# Nanobody substitutions against a Devosia YCII-related domain

The nanobody covers a helical stretch of a YCII-related domain-containing protein from Devosia sp., along with a neighbouring strand and loop. Greasy side chains on the helical face lie among charged and polar ones, while the strand and loop offer hydrogen-bonding groups.

Target sequence: MRWIAIFTNKVNTQKLREAHLQAHLEYFSAQTKITLAGSTTPHGSSASNGGVWVIKDASYEEALKICEDDPFFIAGLRQRIDLFEYKVAPKFENAV

Starting nanobody: QVQLQESGGGLVQPGGSLRLSCAASGSSFVIFLMGWYRQAPGKQREQVATINIVGTTNYADSVKGRFTISRDNAKNTVYLQMNSLKPEDTAVYYCNAEFLDLGDDWRDSWGQGTQVTVSS

Backbone model:
């Protein structure tokens, strides 16, 4: 199954993010099941408020573990993870 | 921001070797992926080799077995060892770095390019 994970960060977390960014990117680069990743920034803000991952070939429990083993999650950066099964239109199967 | 400085290009005979270097400098960033791209006159720029933050490499089929990418994390420098050079390897070689700044913006930077010429 394919999943979309939507991350919402806690406010005022820039120093926490600076402290864990290297470990986060090392963790992220080791994940073979993440097929799309990015950050989100509210319109008019200079700072991100979260991000999005697409995860393939995983059960719910596997996808959730991938999200929760992230150094950003372990450090308490994430306020919330919304994890939904993600159904892709055939034209875009190779994009995600 | 990330600034990239390439070096090591030049003129070499077929069968020869060159080693390219790309040093990354700047502040407030973490480099996720570095790589070498090349562009010959009248051609599109193509990926040659990449290396990510954990050392995983990728190579274009045309250079596999002849080129080796490596990274010195202490120096924020990537190298391209080019062996068994052929005339078709003649191009301007560009370094690229993909990085995440502390504001969580994905960005890339390009070097100015270094000329590699393989001819008799």
């Amino acid at each position: 199954m394919r999943w979309i994970a939507i991350f919402t960060n806690k406010v005022n977390t820039q120093k926490l993010r600076e402290a864990h960014l290297q470990a986060h990117l090392e963790y992220f680069s080791a994940q073979t099941k993440i097929t799309l990743a990015g950050s989100t920034t509210p319109h008019g803000s200079s700072a991100s408020n979260g991000g999005v991952w697409v995860i393939k070939d995983a059960s719910y429990e596997e996808a959730l573990k991938i999200c929760e083993d992230d150094p950003f999650f372990i450090a308490g950066l994430r306020q919330r993870i919304d994890l939904f099964e993600y159904k892709v239109a055939p034209k875009f199967e190779n994009a995600v | 921001q990330v600034q990239l400085q390439e070096s090591g290009g030049g003129l070499v005979q077929p069968g020869g070797s060159l080693r390219l270097s790309c040093a990354a400098s700047g502040s407030s960033f973490v480099i996720f992926l570095m790589g070498w791209y090349r562009q010959a006159p009248g051609k599109q720029r193509e990926q040659v080799a990449t290396i990510n933050i954990v050392g995983t490499t990728n190579y274009a089929d045309s250079v596999k077995g002849r080129f080796t990418i490596s990274r010195d994390n202490a120096k924020n420098t990537v190298y391209l060892q080019m062996n068994s050079l052929k005339p078709e390897d003649t191009a301007v070689y560009y370094c690229n770095a993909e990085f995440l700044d502390l504001g969580d913006d994905w960005r890339d930077s390009w070097g100015q390019g270094t000329q590699v010429t393989v001819s008799s």

Numbering runs sequentially along each chain, without an antibody scheme. All structures and binding verdicts here are computed, and none has been tested by experiment. Each step makes substitutions in the nanobody and is compared with the parent sequence, the best design up to that point.

## CDR1 and CDR2 on the helical face

Step 1 changes N to T at position 52 and V to Y at position 54. N52 grazes target S29, and V54 rests on target E26. Swapped into the parent sequence, the pair impairs predicted binding. The variant finds no reliable placement on the target. Tyrosine may be too bulky here, but threonine could equally be responsible.

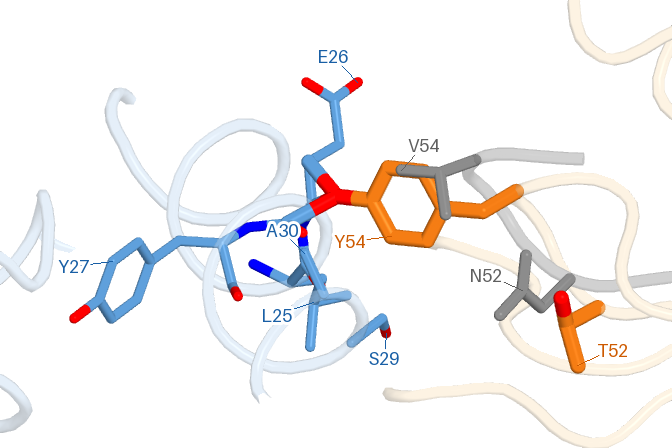
T52 and Y54 near target E26 and S29, with old side chains gray, new ones orange and target residues blue. Dashes in these pictures mark polar contacts in a single prediction; the discussion ignores those that don't recur across predictions.

Step 2 changes V to G at position 30 and I to M at position 53. V30 lies against target L21, Q22 and L25, and I53 against L25 and E26. The pair makes for an essentially unchanged binder in the prediction, so the parent stays. G30 only brushes the target leucines, while M53 keeps isoleucine's partners and adds Q22. A loss and a gain may be cancelling.

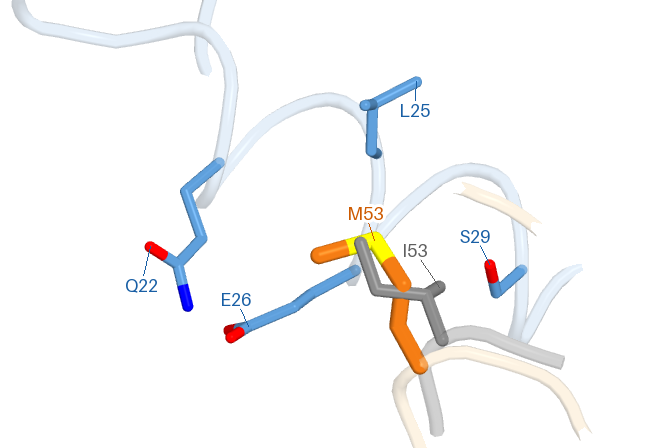
I to M at position 53, beside target Q22, L25 and E26.

Step 3 changes F to A at position 32 and N to D at position 52. F32 packs against target F28 and S29, and N52 skims S29. Predicted affinity improves, and both substitutions carry forward. A32 merely touches target L25, and D52 still skims S29, so the contacts do not explain the gain. Removing the ring might let the nanobody settle closer, though neither substitution is tested alone.

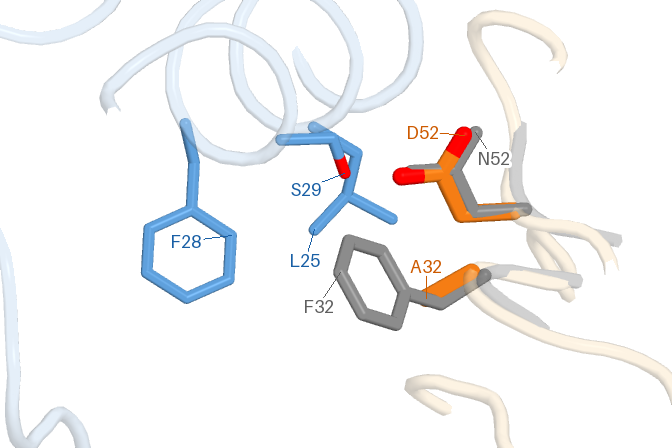
A32 and D52 near target L25, F28 and S29.

Step 4 changes V to I at position 54, where valine now contacts target E26 and S29. Carrying isoleucine, the nanobody is probably a stronger binder, and it becomes the parent. I54 keeps those contacts and reaches target A30. The extra methyl group likely buries a little more of the helix.

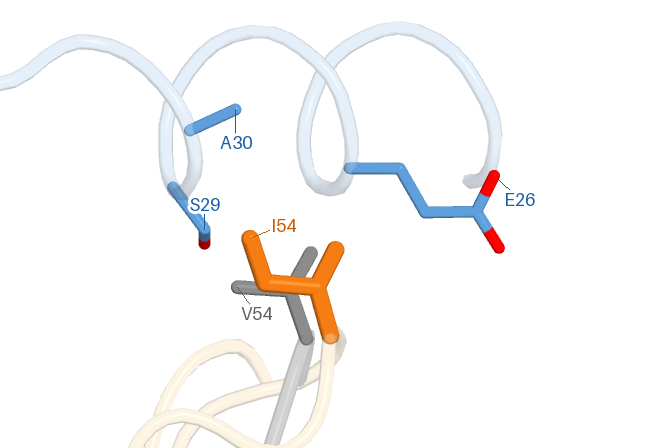
V to I at position 54, against target E26, S29 and A30.

## CDR3 across the helix and strand

Step 5 changes L to F at position 100. L100 sits on target L21 and L25. Swapped into the parent, phenylalanine severely impairs modelled binding. It touches the same leucines, and nanobody L102 gains a backbone hydrogen bond to target Q14. These contacts do not account for the drop, but a rigid ring may fit poorly and displace the loop.

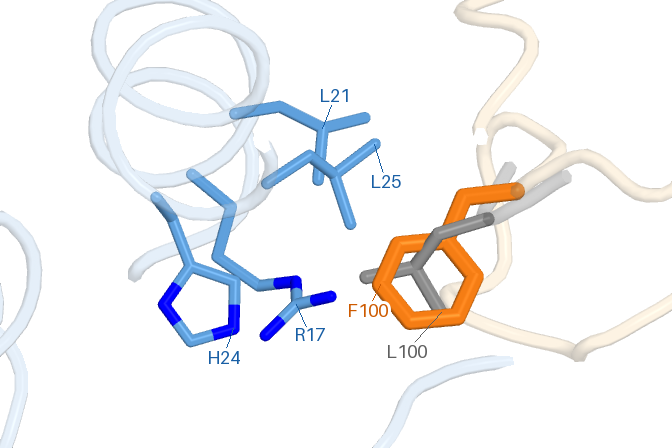
L to F at position 100, near target L21 and L25.

Step 6 changes G to N at position 103 and D to G at position 104. G103 grazes target S48. D104 packs against target R17 and S48, with a salt bridge to R17, a hydrogen bond to S48 and a backbone hydrogen bond to S39. The pair makes for a better predicted binder and is kept. G104 retains only the S39 bond, while N103 pairs backbone to backbone with S48. Glycine's flexibility may permit that pairing, outweighing the lost salt bridge.

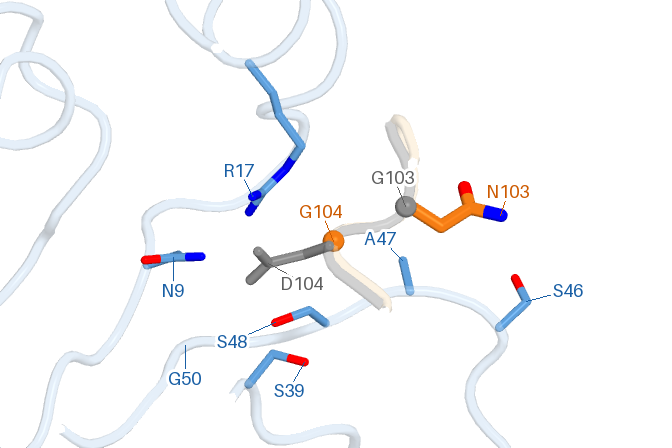
N103 and G104 among target R17, S39 and S48.

## CDR2 and CDR3 side chains along the interface

Step 7 changes I to F at position 53 and D to E at position 105. I53 packs against target L25 and E26, and D105 lightly touches target S39, T41 and S46. Predicted affinity falls far below the parent's. F53 contacts Q22 and E26 but leaves L25, and E105 hydrogen-bonds to T41. Uncovering L25 is a plausible cost, though glutamate may contribute.

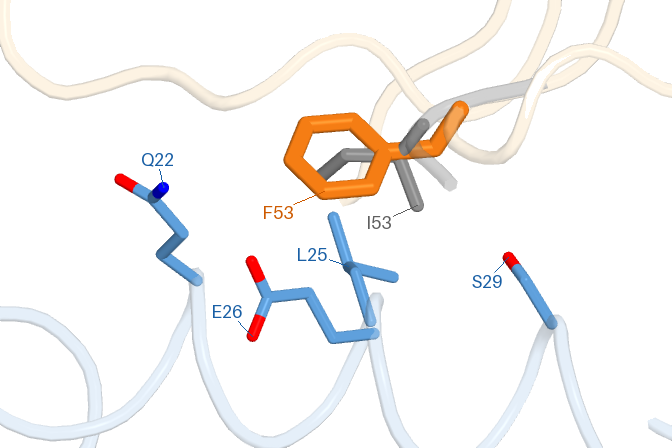
I to F at position 53, near target Q22, L25 and E26.

Step 8 changes I to H at position 53, the residue covering target L25 and E26. Carrying histidine, the nanobody is probably a much weaker binder. No dependable bound structure emerges. A flat, polar ring seems a poor replacement for an aliphatic chain against leucine.

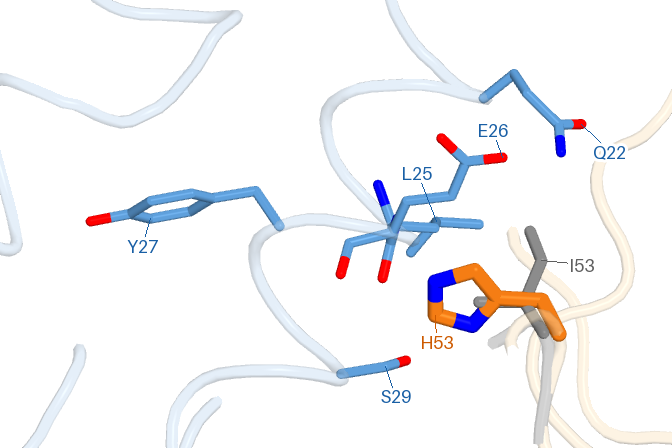
H53 laid onto the earlier design's pose, near target L25 and E26.

Step 9 changes G to R at position 104, whose backbone hydrogen-bonds to target S39. Swapped in, arginine greatly weakens predicted binding, and the nanobody's placement becomes uncertain. A long, positive side chain could both crowd this spot and repel target R17.

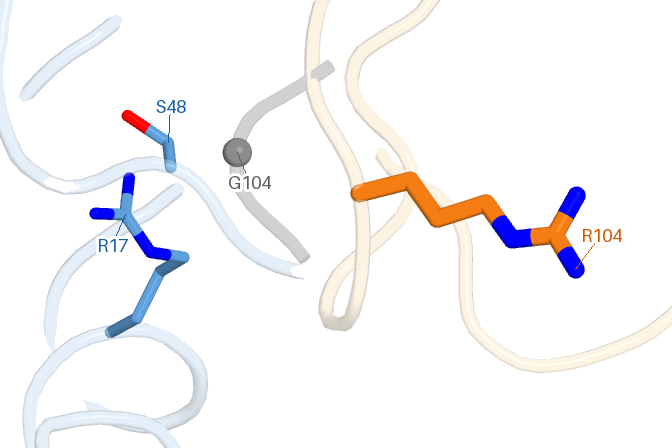
R104 laid onto the earlier design's pose, beside target R17 and S48.

Step 10 changes D to I at position 105, where aspartate skims target S39, T41 and S46. Isoleucine makes for a better computed binder and joins the parent sequence. Its contacts remain light but extend to target A47 and S48, and nanobody W106 now packs against S39. An uncharged side chain is probably easier to bury here than a carboxylate without a partner.

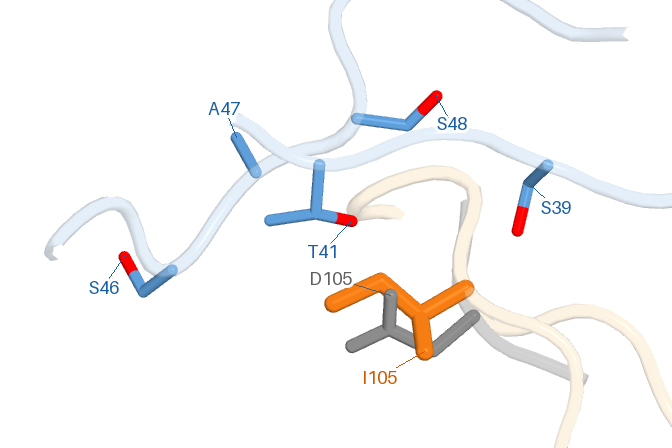
D to I at position 105, near target S39, T41 and S48.

Step 11 changes I to T at position 53 and N to T at position 103. I53 covers target L25 and E26. N103 packs against target A47 and hydrogen-bonds to the backbones of S46 and S48. Predicted affinity is greatly diminished. T103 preserves asparagine's contacts, whereas T53 trades its packing for a hydrogen bond to target S29, making position 53 the likelier cause.

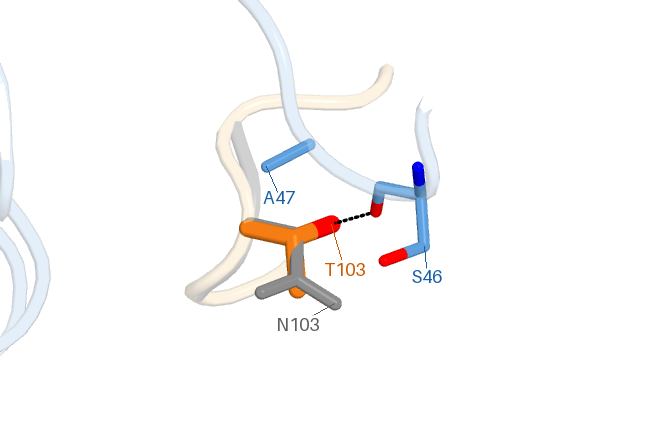
N to T at position 103, beside target S46 and A47.

Step 12 changes I to N at position 53 and D to Q at position 101. I53 lies on target L25 and E26, and D101 just reaches target R17. Carrying both, the nanobody probably binds far more weakly. N53 hydrogen-bonds to target S29, and Q101 brushes L21. Again a polar bond seems not to replace the packing, although losing a negative charge near R17 could also matter.

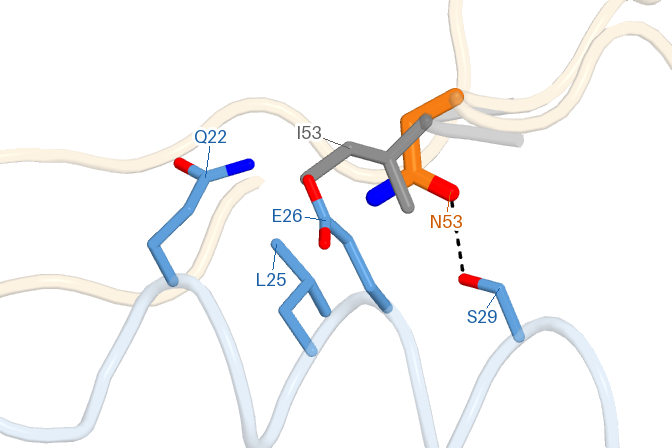
I to N at position 53, near target L25, E26 and S29.

Step 13 changes L to N at position 102 and G to I at position 104. L102 rests on target E18, and the G104 backbone bonds to target S39. Swapped in, the pair sharply impairs predicted binding and leaves no trustworthy pose. Asparagine offers less greasy surface and isoleucine may obstruct the turn, so either could be responsible.

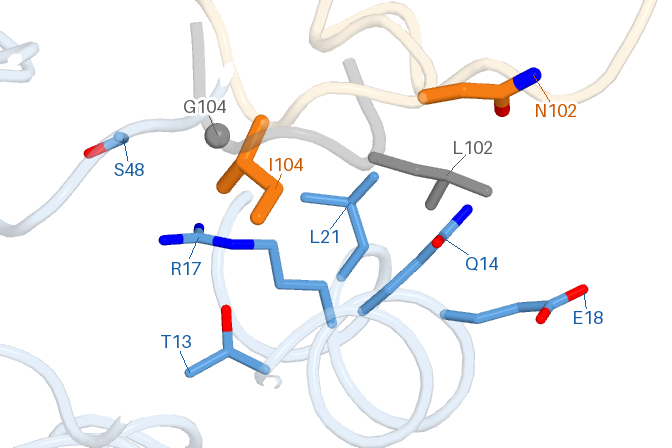
N102 and I104 laid onto the earlier design's pose, near target R17, E18 and S48.

## Loop positions around the contact surface

Step 14 changes N to D at position 58, a CDR2 residue with no lasting target contact. This makes for a roughly unchanged predicted binder, and the parent stays. D58 also makes no steady contact, so its charge probably has little to act on.

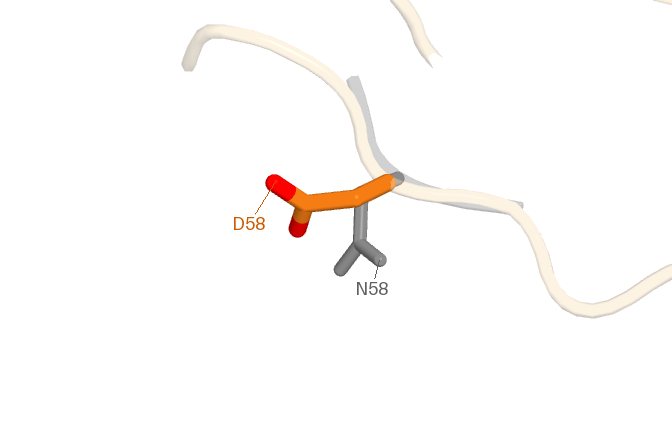
N to D at position 58, with no target residue close enough to draw.

Step 15 pairs N to D at position 58 with F to A at position 99 in CDR3. Neither old residue touches the target consistently. Computed affinity improves, and both are kept. The new residues also stay clear, but nanobody I105 now packs against target T41 while W106 leaves S39. Since D58 alone is neutral, A99 likely drives the gain, perhaps by letting CDR3 resettle.

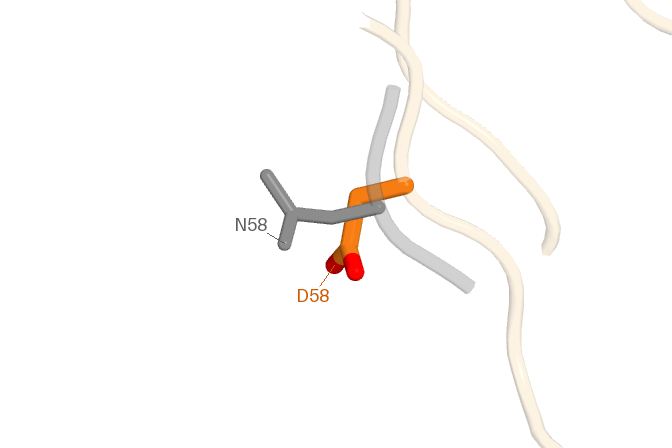
N to D at position 58, with no target residue in drawing range.

Step 16 changes S to G at position 28, a CDR1 residue without steady target contact. Carrying glycine, the nanobody probably binds much as the parent does, and the substitution is not kept. G28 likewise stays off the target, which may explain the indifference.

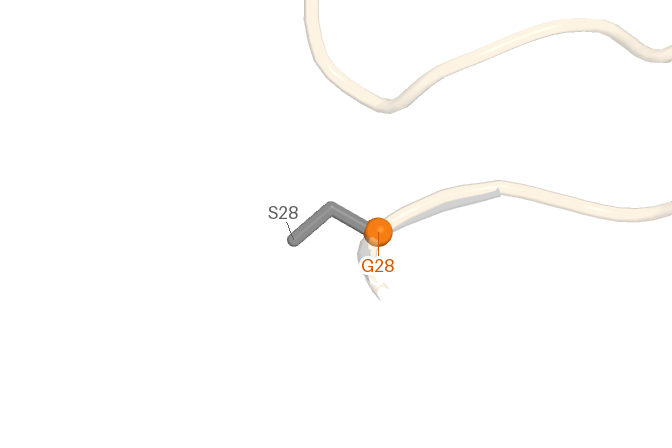
S to G at position 28, with no target residue nearby.

Step 17 combines S to G at position 28 with I to P at position 31, neither in regular contact with the target. Swapped in, they leave predicted binding about the same, and the parent stands. Neither gains a contact, and nanobody V30 loses its packing against target Q22, which suggests that contact is dispensable.

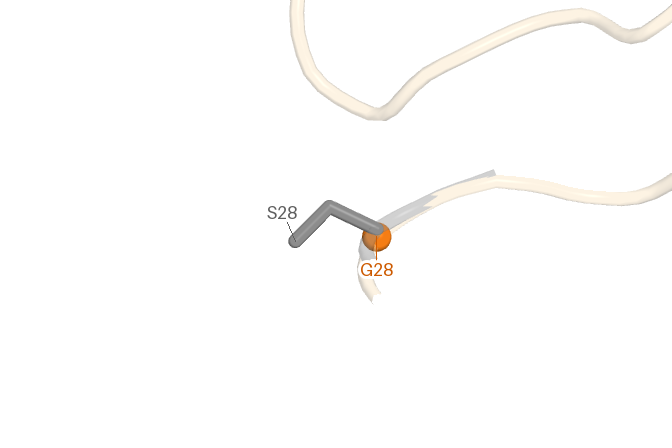
S to G at position 28, too far from the target for any of its residues to appear.

## The CDR3 turn

Step 18 changes L to I at position 102 and G to A at position 104. L102 packs against target R17 and E18, and the G104 backbone bonds to target S39. The pair makes for a far worse predicted binder. I102 keeps E18 but meets R17 through a backbone hydrogen bond instead of packing, and A104 keeps the S39 bond. Isoleucine's branching or alanine's methyl group may strain the turn.

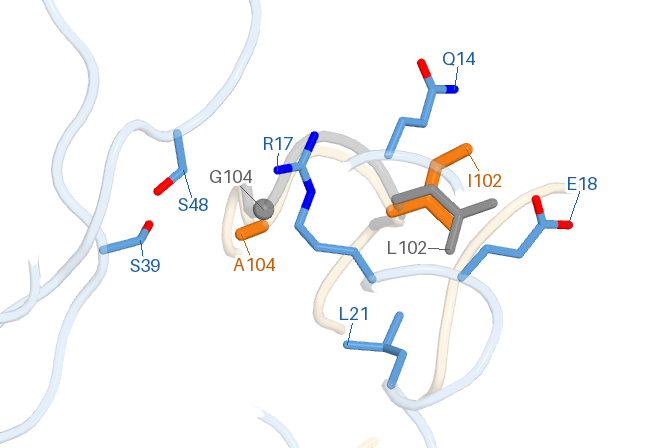
I102 and A104 near target R17, E18, S39 and S48.

## What the target asks of a binder

The best design comes from step 15 and is predicted to bind far better than the start, with a confidently modelled interface. It carries A32, D52, I54, D58, A99, N103, G104 and I105.

Final nanobody: QVQLQESGGGLVQPGGSLRLSCAASGSSFVIALMGWYRQAPGKQREQVATIDIIGTTDYADSVKGRFTISRDNAKNTVYLQMNSLKPEDTAVYYCNAEALDLNGIWRDSWGQGTQVTVSS

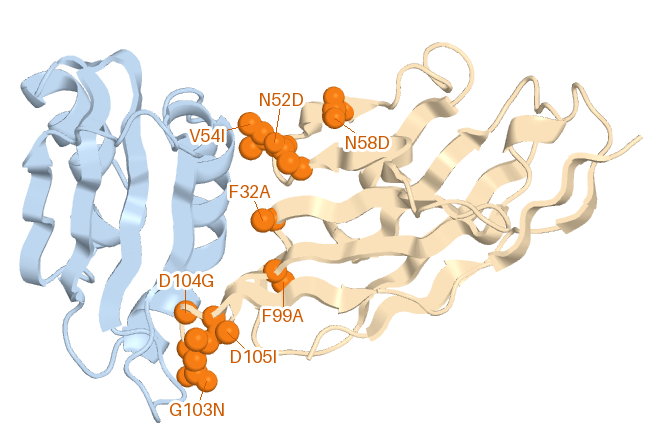
The final complex, with the target pale blue, the nanobody pale orange and side chains that differ from the start as orange spheres.

The predictions favor hydrophobic cover for target L25, supplied by nanobody V30, A32, I53, L100 and W106. V30 and L100 also cover target L21, and W106 reaches F28. Positions 53, 54 and 100 do best with aliphatic side chains, and isoleucine at 54 extends over target E26, S29 and A30.

At the strand and loop, the models favor backbone hydrogen bonds, from nanobody N103 to target S48 and from G104 to S39. These are flanked by L102 against target R17 and E18, and by the uncharged I105 against T41. Alanine at 32 and 99 accompanies predicted gains, while the substitutions tried at 28, 31 and 58 appear to matter little.

The predictions argue against rings or short polar side chains at 53, phenylalanine at 100, and replacing the glycine at 104. Only H53, F100 and R104 are tested alone, so the other warnings are less certain.